Side-chain replacements in an antibody Fv modelled against a Perkinsela leucine-rich repeat protein

A tryptophan set in a strand, with aromatic and charged residues around it, marks the site addressed here on a leucine-rich repeat protein from Perkinsela sp. CCAP 1560/4. The binder is an antibody Fv. All structures are computed, and calculation rather than experiment decides whether a mutant strengthens, weakens or maintains binding.

Target sequence, possibly a single domain: MLHGSVGLRTLSEPLVHLDLSINRLVGPVDLTELPRNLKTLSLWNNRIRQSVVFFGHLPPNLEYIWFHYIARTNQIGELRGTSTESVERLGEMFRGISLEHIHIE

Starting Fv: VH: EVKLEESGGGLVQPGGSMKLSCVASGFKLRIYAINWVRQSPEKGLEWVAEIFIPFSKIGTHYAESVKGRFTISRDDSKSSVYLQMNNLRPEDTGIYYCTRYDDISTYYWGQGTLVTVSA VL: DIVLTQSPASLAVSLGQRATISCRASESVEYDGENLLNWFQQKPGQPPKLLIYSASNLASGVPARFSGSGSGTDFSLNIHPMEEDDIAMYFCQQLGIFGSTFGGGTKLEIK

This is the structural model for those sequences.
């Protein structure tokens, strides 16, 4: 069972799929420089307590980042960042986050 | 619109086998976990099996009553989930639903397919 | 496995009155501060339909006359005022990462 912070910015470039679900990670989570080949990231069922999670230029083939599945074990206030995607598309990618909590700057 | 459509049910003798299909439409199946739930007058609703998404550390899970006899599988290229049922018993009789639980607040059910296990 | 016991098994309620259905769990359904207990309505010939999720939250499109309450092991579904459209079976469900369990059901009728 993993715990502590998660260093997403230091992940290797070839990484495509990362399942960090069902751990005791506390964050902070930073989505501003994800590996460019990343397609899936699961963070559900952790202990992240973060009022704002920042995102930047998301990987071009990203399918999802999964924050909540069955229960809201993470407590995340909003996602905020830059993107050429619509909020609706980001809502499909940021699984378990309500659209009203996703903000494009 | 999200739809789940089950098929493959029917009458089978005890000890027999049957394969159920669940065809998904209106969503990308490969990023969702799918469950089978059955219903009978005697036992009510019973969860049967779950197949989780690809590239997850969570795989397949079965109710104790079906473990070793049933196998859940998926073919995402055909937008389908299957339930292979072997060594069937009369207590396996019921309507079998495939379901999708969506994150927190949404629960989709198919219309069900009837399986009758009778001598 | 968590066992869910519903009561009563059958209930008849006059139009406009309150219907109350109970679900008791053999152990707490609380997971990380959230009660993972759903309520479903099922009409004849149809699959179940979600009414209440996480004990007390109304599912989308469900009339406000439905409400859920409780925590830990004891939960209730309330329907007020009772309408003819509410004749159905009602089930509670404990939802888990590795499967779920259902209550035995309550048949609700007009008195």
């Amino acid at each position: 069972m993993l715990h502590g912070s998660v260093g997403l910015r230091t992940l290797s470039e070839p990484l495509v799929h990362l399942d960090l679900s069902i751990n005791r990670l506390v964050g902070p989570v930073d989505l501003t420089e994800l590996p460019r080949n990343l397609k899936t990231l699961s963070l559900w069922n952790n202990r992240i307590r973060q009022s704002v999670v920042f995102f930047g230029h998301l990987p071009p083939n990203l399918e999802y980042i999964w924050f909540h599945y069955i229960a809201r074990t993470n407590q995340i206030g909003e996602l905020r960042g830059t993107s050429t995607e619509s909020v609706e598309r980001l809502g499909e990618m940021f699984r378990g986050i309500s659209l009203e909590h996703i903000h494009i700057e | 619109e999200v739809k789940l459509e089950e098929s493959g049910g029917g009458l089978v003798q005890p000890g027999g086998s049957m394969k159920l299909s669940c065809v998904a439409s209106g969503f990308k199946l490969r990023i969702y976990a799918i469950n089978w739930v059955r219903q009978s007058p005697e036992k009510g609703l019973e969860w049967v099996a779950e197949i989780f998404i690809p590239f997850s550390k969570i795989g397949t899970h079965y109710a104790e009553s079906v473990k070793g006899r049933f196998t859940i599988s998926r073919d995402d290229s055909k937008s389908s989930v299957y339930l292979q049922m072997n060594n069937l018993r009369p207590e396996d009789t019921g309507i079998y639903y495939c379901t999708r639980y969506d994150d927190i607040s949404t629960y989709y059910w198919g219309q069900g397919t009837l399986v009758t296990v009778s001598a | 496995d968590i066992v869910l016991t519903q009561s009563p098994a059958s209930l008849a309620v006059s139009l406009g009155q309150r219907a109350t259905i109970s679900c008791r769990a053999s152990e707490s359904v609380e997971y990380d501060g959230e009660n993972l207990l759903n309520w479903f309505q099922q009409k004849p010939g149809q699959p179940p339909k979600l009414l209440i999720y996480s004990a007390s939250n109304l599912a989308s499109g469900v009339p406000a006359r439905f409400s859920g309450s409780g925590s830990g092991t004891d939960f209730s579904l309330n329907i007020h005022p009772m309408e003819e459209d509410d004749i159905a079976m009602y089930f509670c469900q404990q939802l888990g990462i590795f499967g779920s369990t259902f209550g035995g059901g309550t048949k609700l009728e007009i008195k």

Numbering is sequential along each chain. Antibody residues are marked heavy or light, and unmarked residues belong to the target. Each mutant is built on and compared with the parent sequence, the best design up to that point.

Heavy K57L ranks worse than the parent sequence. In CDR-H2, the lysine lies along Asp19 and Ser21 and hydrogen bonds to the Ser21 backbone. Leucine keeps only the bond from its own backbone to Asp19, probably because it lacks the reach and polar tip of lysine.

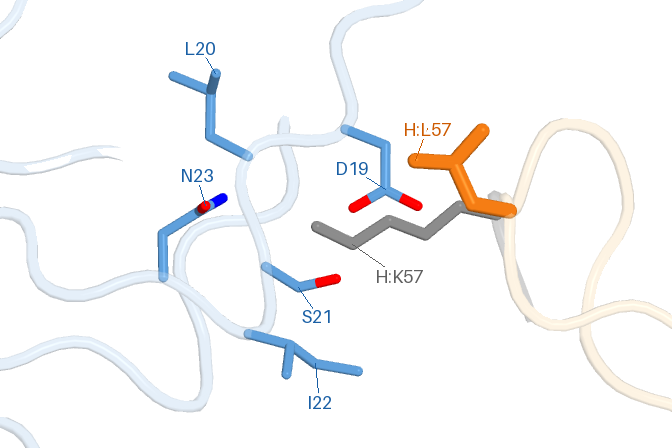
Heavy K57L near target Asp19 and Ser21, with the old side chain gray, the new one orange and target residues blue. Throughout, dashed lines are the polar contacts of just the one model drawn; the text follows the consensus of the predictions, so the two can differ.

Light D32R + L95W also ranks worse. The CDR-L1 aspartate forms a salt bridge with Arg47, whereas arginine hydrogen bonds to Asn45 and brings positive charge to an already basic loop. The CDR-L3 tryptophan reaches Tyr69 as well as Ile70, but heavy Tyr101 loses Ile70. Either charge reversal or crowding could be responsible.

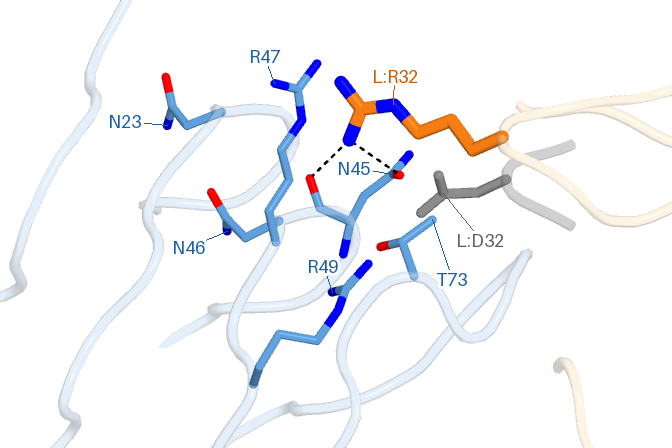
Light D32R beside target Asn45, Arg47 and Thr73.

Heavy F55L + light E34I ranks about level with the parent sequence and is not retained. Leucine covers His17 as phenylalanine does, suggesting that this CDR-H2 position needs no ring. The CDR-L1 isoleucine gives up the glutamate's contact with Ala71 and hydrogen bond to the Arg72 backbone, while heavy Asp103 gains a bond to Arg72.

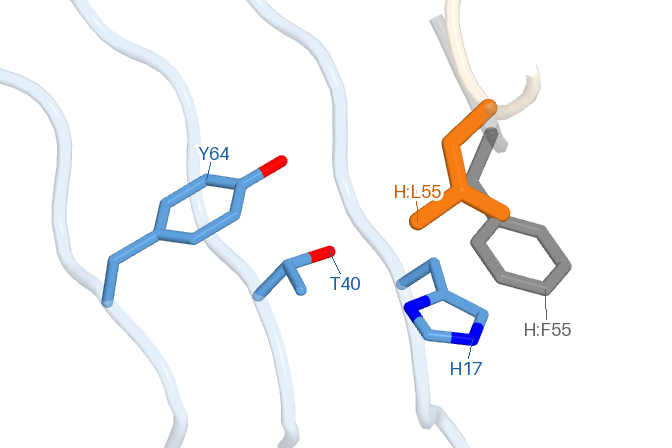
Heavy F55L with target His17, Thr40 and Tyr64.

With heavy R30H + Y32R, both in CDR-H1, the design ranks worse. Histidine reduces the salt bridge with Glu63 to a hydrogen bond. Arginine, replacing a tyrosine that rests against Arg95, puts like charges close together. Both changes plausibly weaken the electrostatic match.

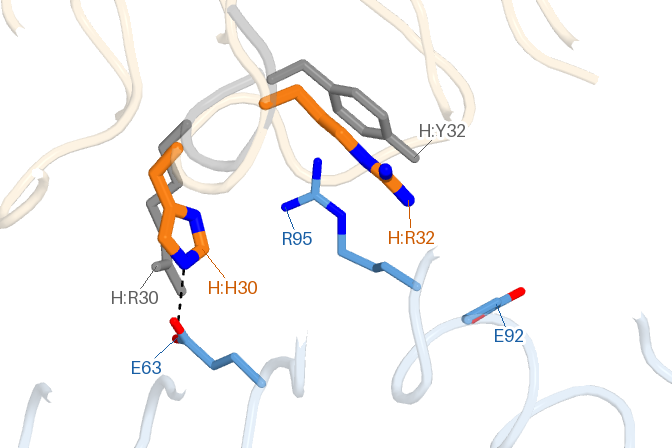
Heavy R30H + Y32R near target Glu63 and Arg95.

Heavy S56G ranks far worse. The CDR-H2 serine hydrogen bonds to Asp19, and with glycine the complex can no longer be modelled reliably. Loss of the hydroxyl, greater loop flexibility or both may explain so large an effect.

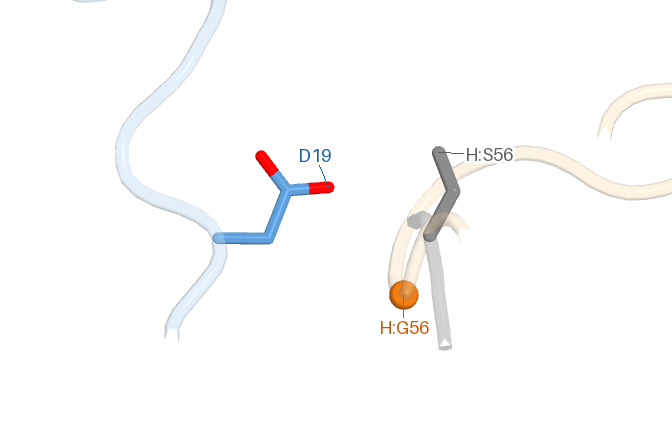
Heavy S56G, laid onto the earlier design's pose, beside target Asp19.

Heavy P54M + light L95I likewise ranks far worse. In the parent sequence the proline only grazes Tyr64 and the leucine meets Ile70. The mutant has no dependable binding geometry, so contacts cannot explain the result. Proline may shape CDR-H2, but the branched light-chain replacement could equally be at fault.

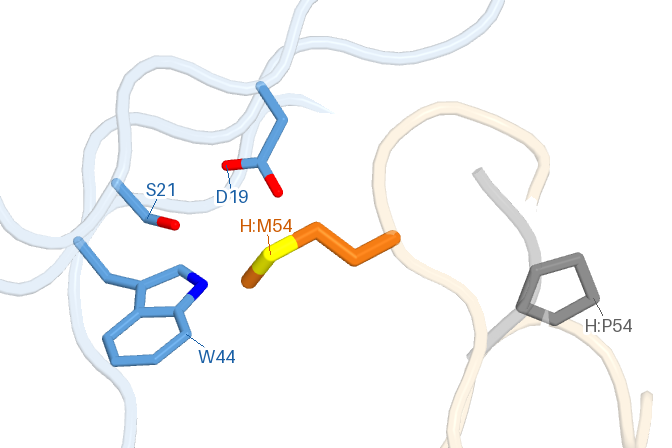
Heavy P54M, laid onto the earlier design's pose, near target Asp19, Ser21 and Trp44.

Heavy I58Y + S105H ranks better and becomes the parent sequence. The CDR-H2 tyrosine preserves the isoleucine's contacts with Ile22 and Trp44 and adds a hydrogen bond to Ser21, suiting a spot where nonpolar and polar surfaces meet. In CDR-H3, histidine brushes Arg72, where serine has no persistent contact. Light Phe98 gains Ile22 and heavy Ile104 loses Arg72. The tyrosine offers the clearer rationale, but is not tested alone.

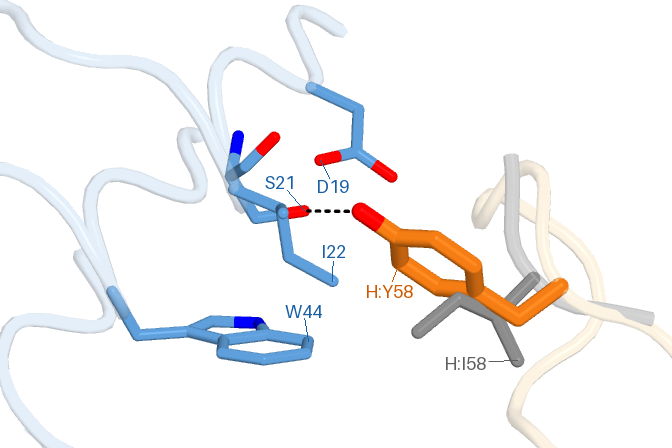
Heavy I58Y among target Ser21, Ile22 and Trp44.

The mutant heavy I31Q + D103W ranks worse. Glutamine in CDR-H1 keeps the backbone hydrogen bond to Arg95 but loses the isoleucine's contact with Tyr64. Tryptophan in CDR-H3 lies against Trp66, Tyr69 and Arg95, sacrificing the aspartate's hydrogen bond to Trp66 and salt bridge with Arg95. The added aromatic surface apparently cannot repay these combined losses.

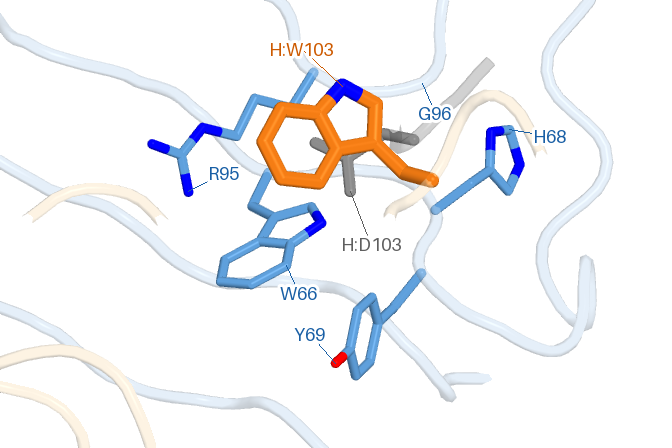
Heavy D103W with target Trp66, Tyr69 and Arg95.

Light D32S + I97V ranks worse as well. Serine stays near Thr73 but forfeits the salt bridge with Arg47. In CDR-L3, the shorter valine holds Trp44 and no longer reaches Ile70. Heavy Asp103 also trades Trp66 for the Gly96 backbone, so several losses may contribute.

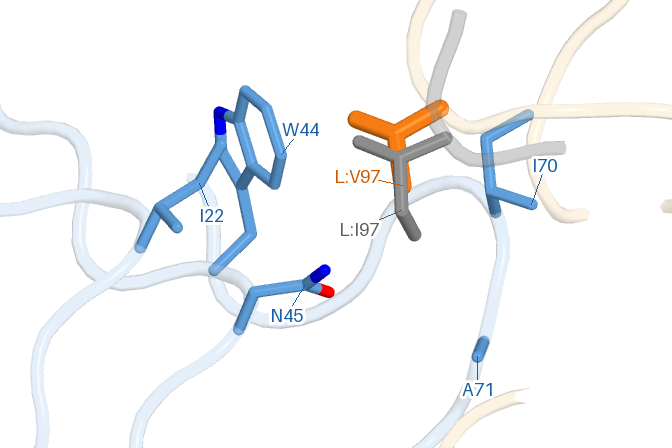
Light I97V near target Trp44 and Ile70.

Heavy A33P ranks better and is carried forward. Alanine at this CDR-H1 position scarcely reaches Tyr69, whereas the proline ring sits against both Trp66 and Tyr69. The gain belongs to this single replacement, and probably reflects a closer nonpolar fit to the aromatic pair, perhaps with a stiffer backbone.

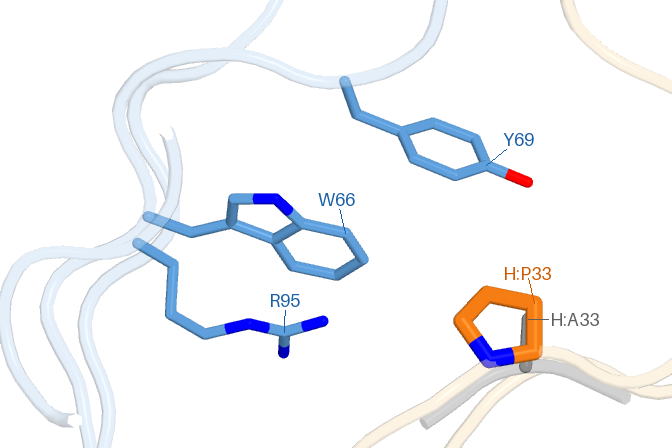
Heavy A33P against target Trp66 and Tyr69.

For heavy I53A + I104F, the ranking is essentially unchanged and the parent sequence stands. Alanine removes CDR-H2 contacts with Tyr64 and Trp66, and heavy Phe52 also loses Trp66. In CDR-H3, phenylalanine spreads over the target's Gly96, Ile97 and Ser98, where isoleucine only skims Gly96. The changes may cancel, or both may matter little.

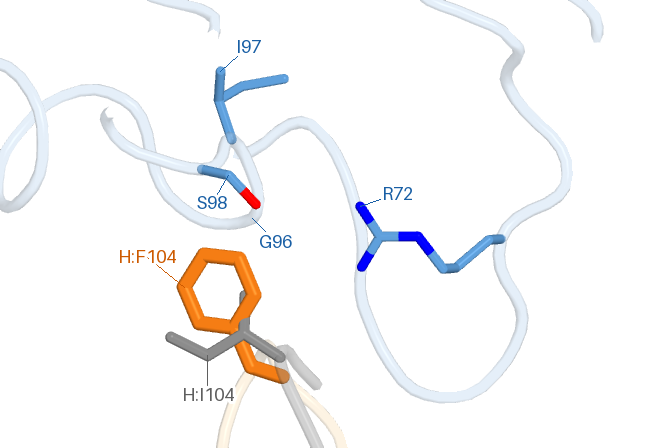
Heavy I104F near target Gly96, Ile97 and Ser98.

Heavy F52L + light Y31L ranks far worse. The CDR-H2 phenylalanine engages Trp44, Trp66 and Tyr69, while leucine retains only a faint contact with Trp44. In CDR-L1, leucine keeps Ala71 and Thr73 but loses the tyrosine's contact and hydrogen bond with Asn45. Heavy Tyr58 loses its bond to Ser21, and heavy Tyr101 and light Leu95 lose Ile70, suggesting a broad loosening despite a new salt bridge from light Asp32 to Arg49.

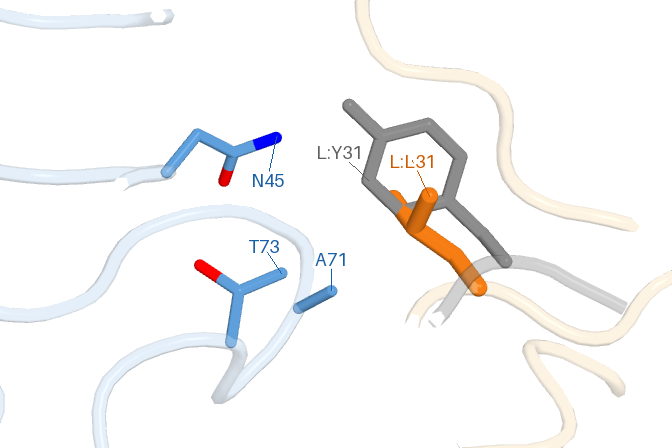
Light Y31L with target Asn45, Ala71 and Thr73.

Heavy I31F + F52L ranks worse. The new phenylalanine keeps Tyr64 and the backbone bond to Arg95, and extends to Glu63. Heavy Leu52 again fails to fill the aromatic cluster, and the links from heavy Tyr58 to Ser21 and light Leu95 to Ile70 again disappear. This repetition implicates F52L, although each mutant carries another replacement.

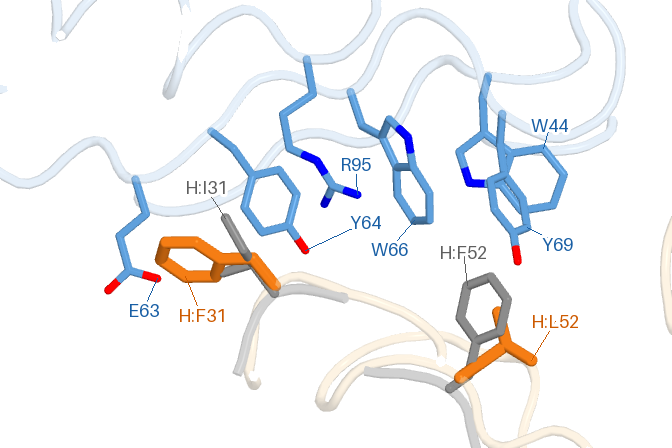
Heavy I31F + F52L among target Trp44, Tyr64, Trp66 and Tyr69.

Heavy F55I + D103E ranks better, and both replacements enter the parent sequence. Isoleucine keeps the contact with His17 and adds Thr40, while heavy Ile53 loses Tyr64. The aspartate by now makes only a backbone hydrogen bond to Arg72. The longer glutamate lies along Arg95 and Gly96 and restores the salt bridge with Arg95. Better reach and better nonpolar fit may both contribute.

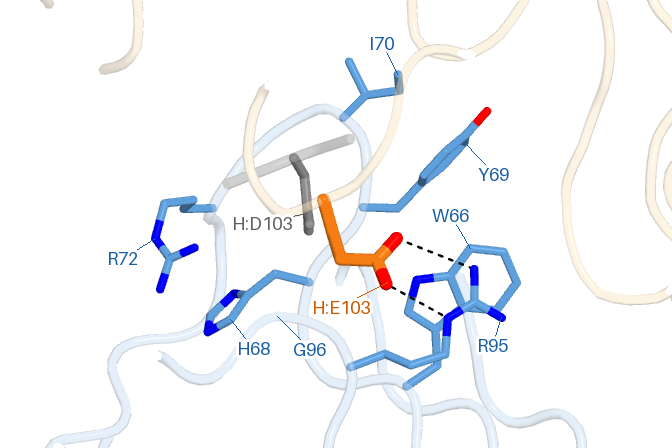
Heavy D103E near target Arg72, Arg95 and Gly96.

Heavy Y101F + light D32Y ranks much the same and is set aside. The CDR-H3 phenylalanine keeps Ile70 and adds Tyr69, so the hydroxyl appears dispensable. The light-chain tyrosine stays against Arg47 and Thr73, exchanging the salt bridge for hydrogen bonds to Arg24 and Arg47. Unlike arginine or serine here, it still engages Arg47, which may explain its tolerance.

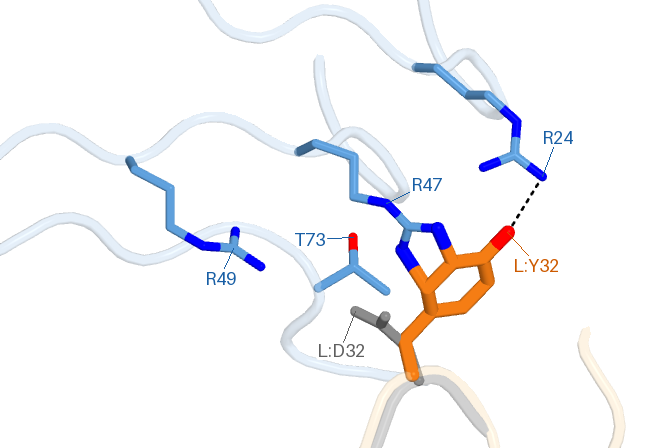
Light D32Y with target Arg24, Arg47 and Thr73.

Light I97M ranks neither better nor worse and is not adopted. Methionine spans Trp44 and Ile70 as isoleucine does, although heavy Phe52 loses Trp66. Together with the valine mutant, this suggests that nonpolar reach matters more than exact shape.

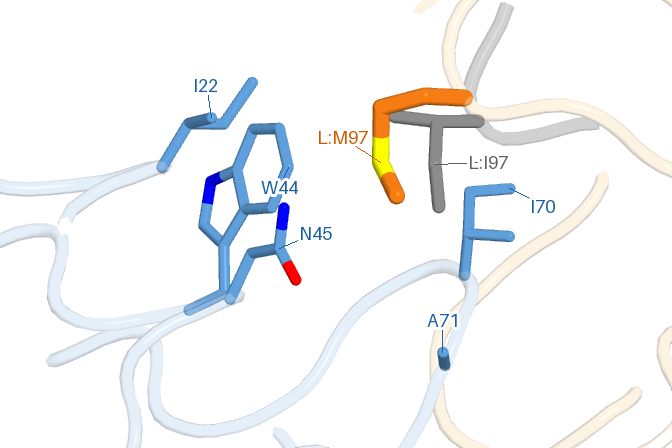
Light I97M near target Trp44 and Ile70.

The best design overall carries heavy A33P + F55I + I58Y + D103E + S105H and the original light chain. It ranks far better than the starting Fv, and its interface is predicted with confidence.

Final Fv: VH: EVKLEESGGGLVQPGGSMKLSCVASGFKLRIYPINWVRQSPEKGLEWVAEIFIPISKYGTHYAESVKGRFTISRDDSKSSVYLQMNNLRPEDTGIYYCTRYDEIHTYYWGQGTLVTVSA VL: DIVLTQSPASLAVSLGQRATISCRASESVEYDGENLLNWFQQKPGQPPKLLIYSASNLASGVPARFSGSGSGTDFSLNIHPMEEDDIAMYFCQQLGIFGSTFGGGTKLEIK

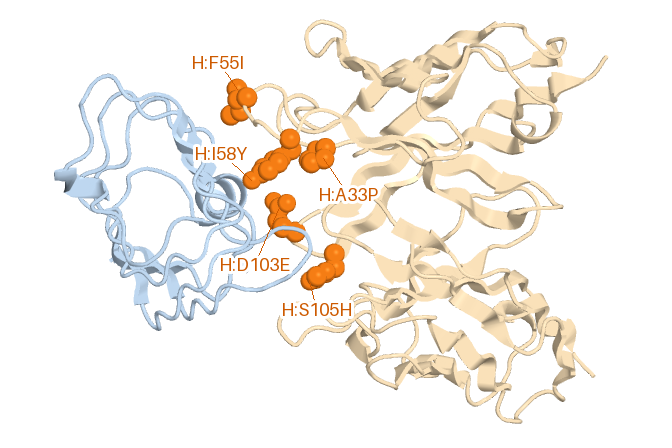
The final complex, with the target pale blue, the binder pale orange and side chains that differ from the start as orange spheres.

The predictions favor close nonpolar cover of Trp44, Trp66, Tyr69 and Ile70. This comes from an aromatic ring at heavy 52, proline at heavy 33, tyrosine or phenylalanine at heavy 101, leucine at light 95, and isoleucine or methionine at light 97. Nearby, they favor a hydrophobic residue at heavy 55 over His17, isoleucine at heavy 31 against Tyr64, and tyrosines at heavy 58 and light 31 that hydrogen bond to Ser21 and Asn45. Around this core they favor complementary partners: arginine at heavy 30 for Glu63, glutamate at heavy 103 for Arg95, and aspartate, or possibly tyrosine, at light 32 for Arg47.

Glycine at heavy 56 and leucine at heavy 57 are each disfavored alone, although the original serine and lysine make no notable contact in the final model. On the weaker evidence of paired replacements, the predictions also argue against leucine at heavy 52, disturbing heavy Pro54, shortening light Ile97, and placing positive charge opposite Arg47 or Arg95.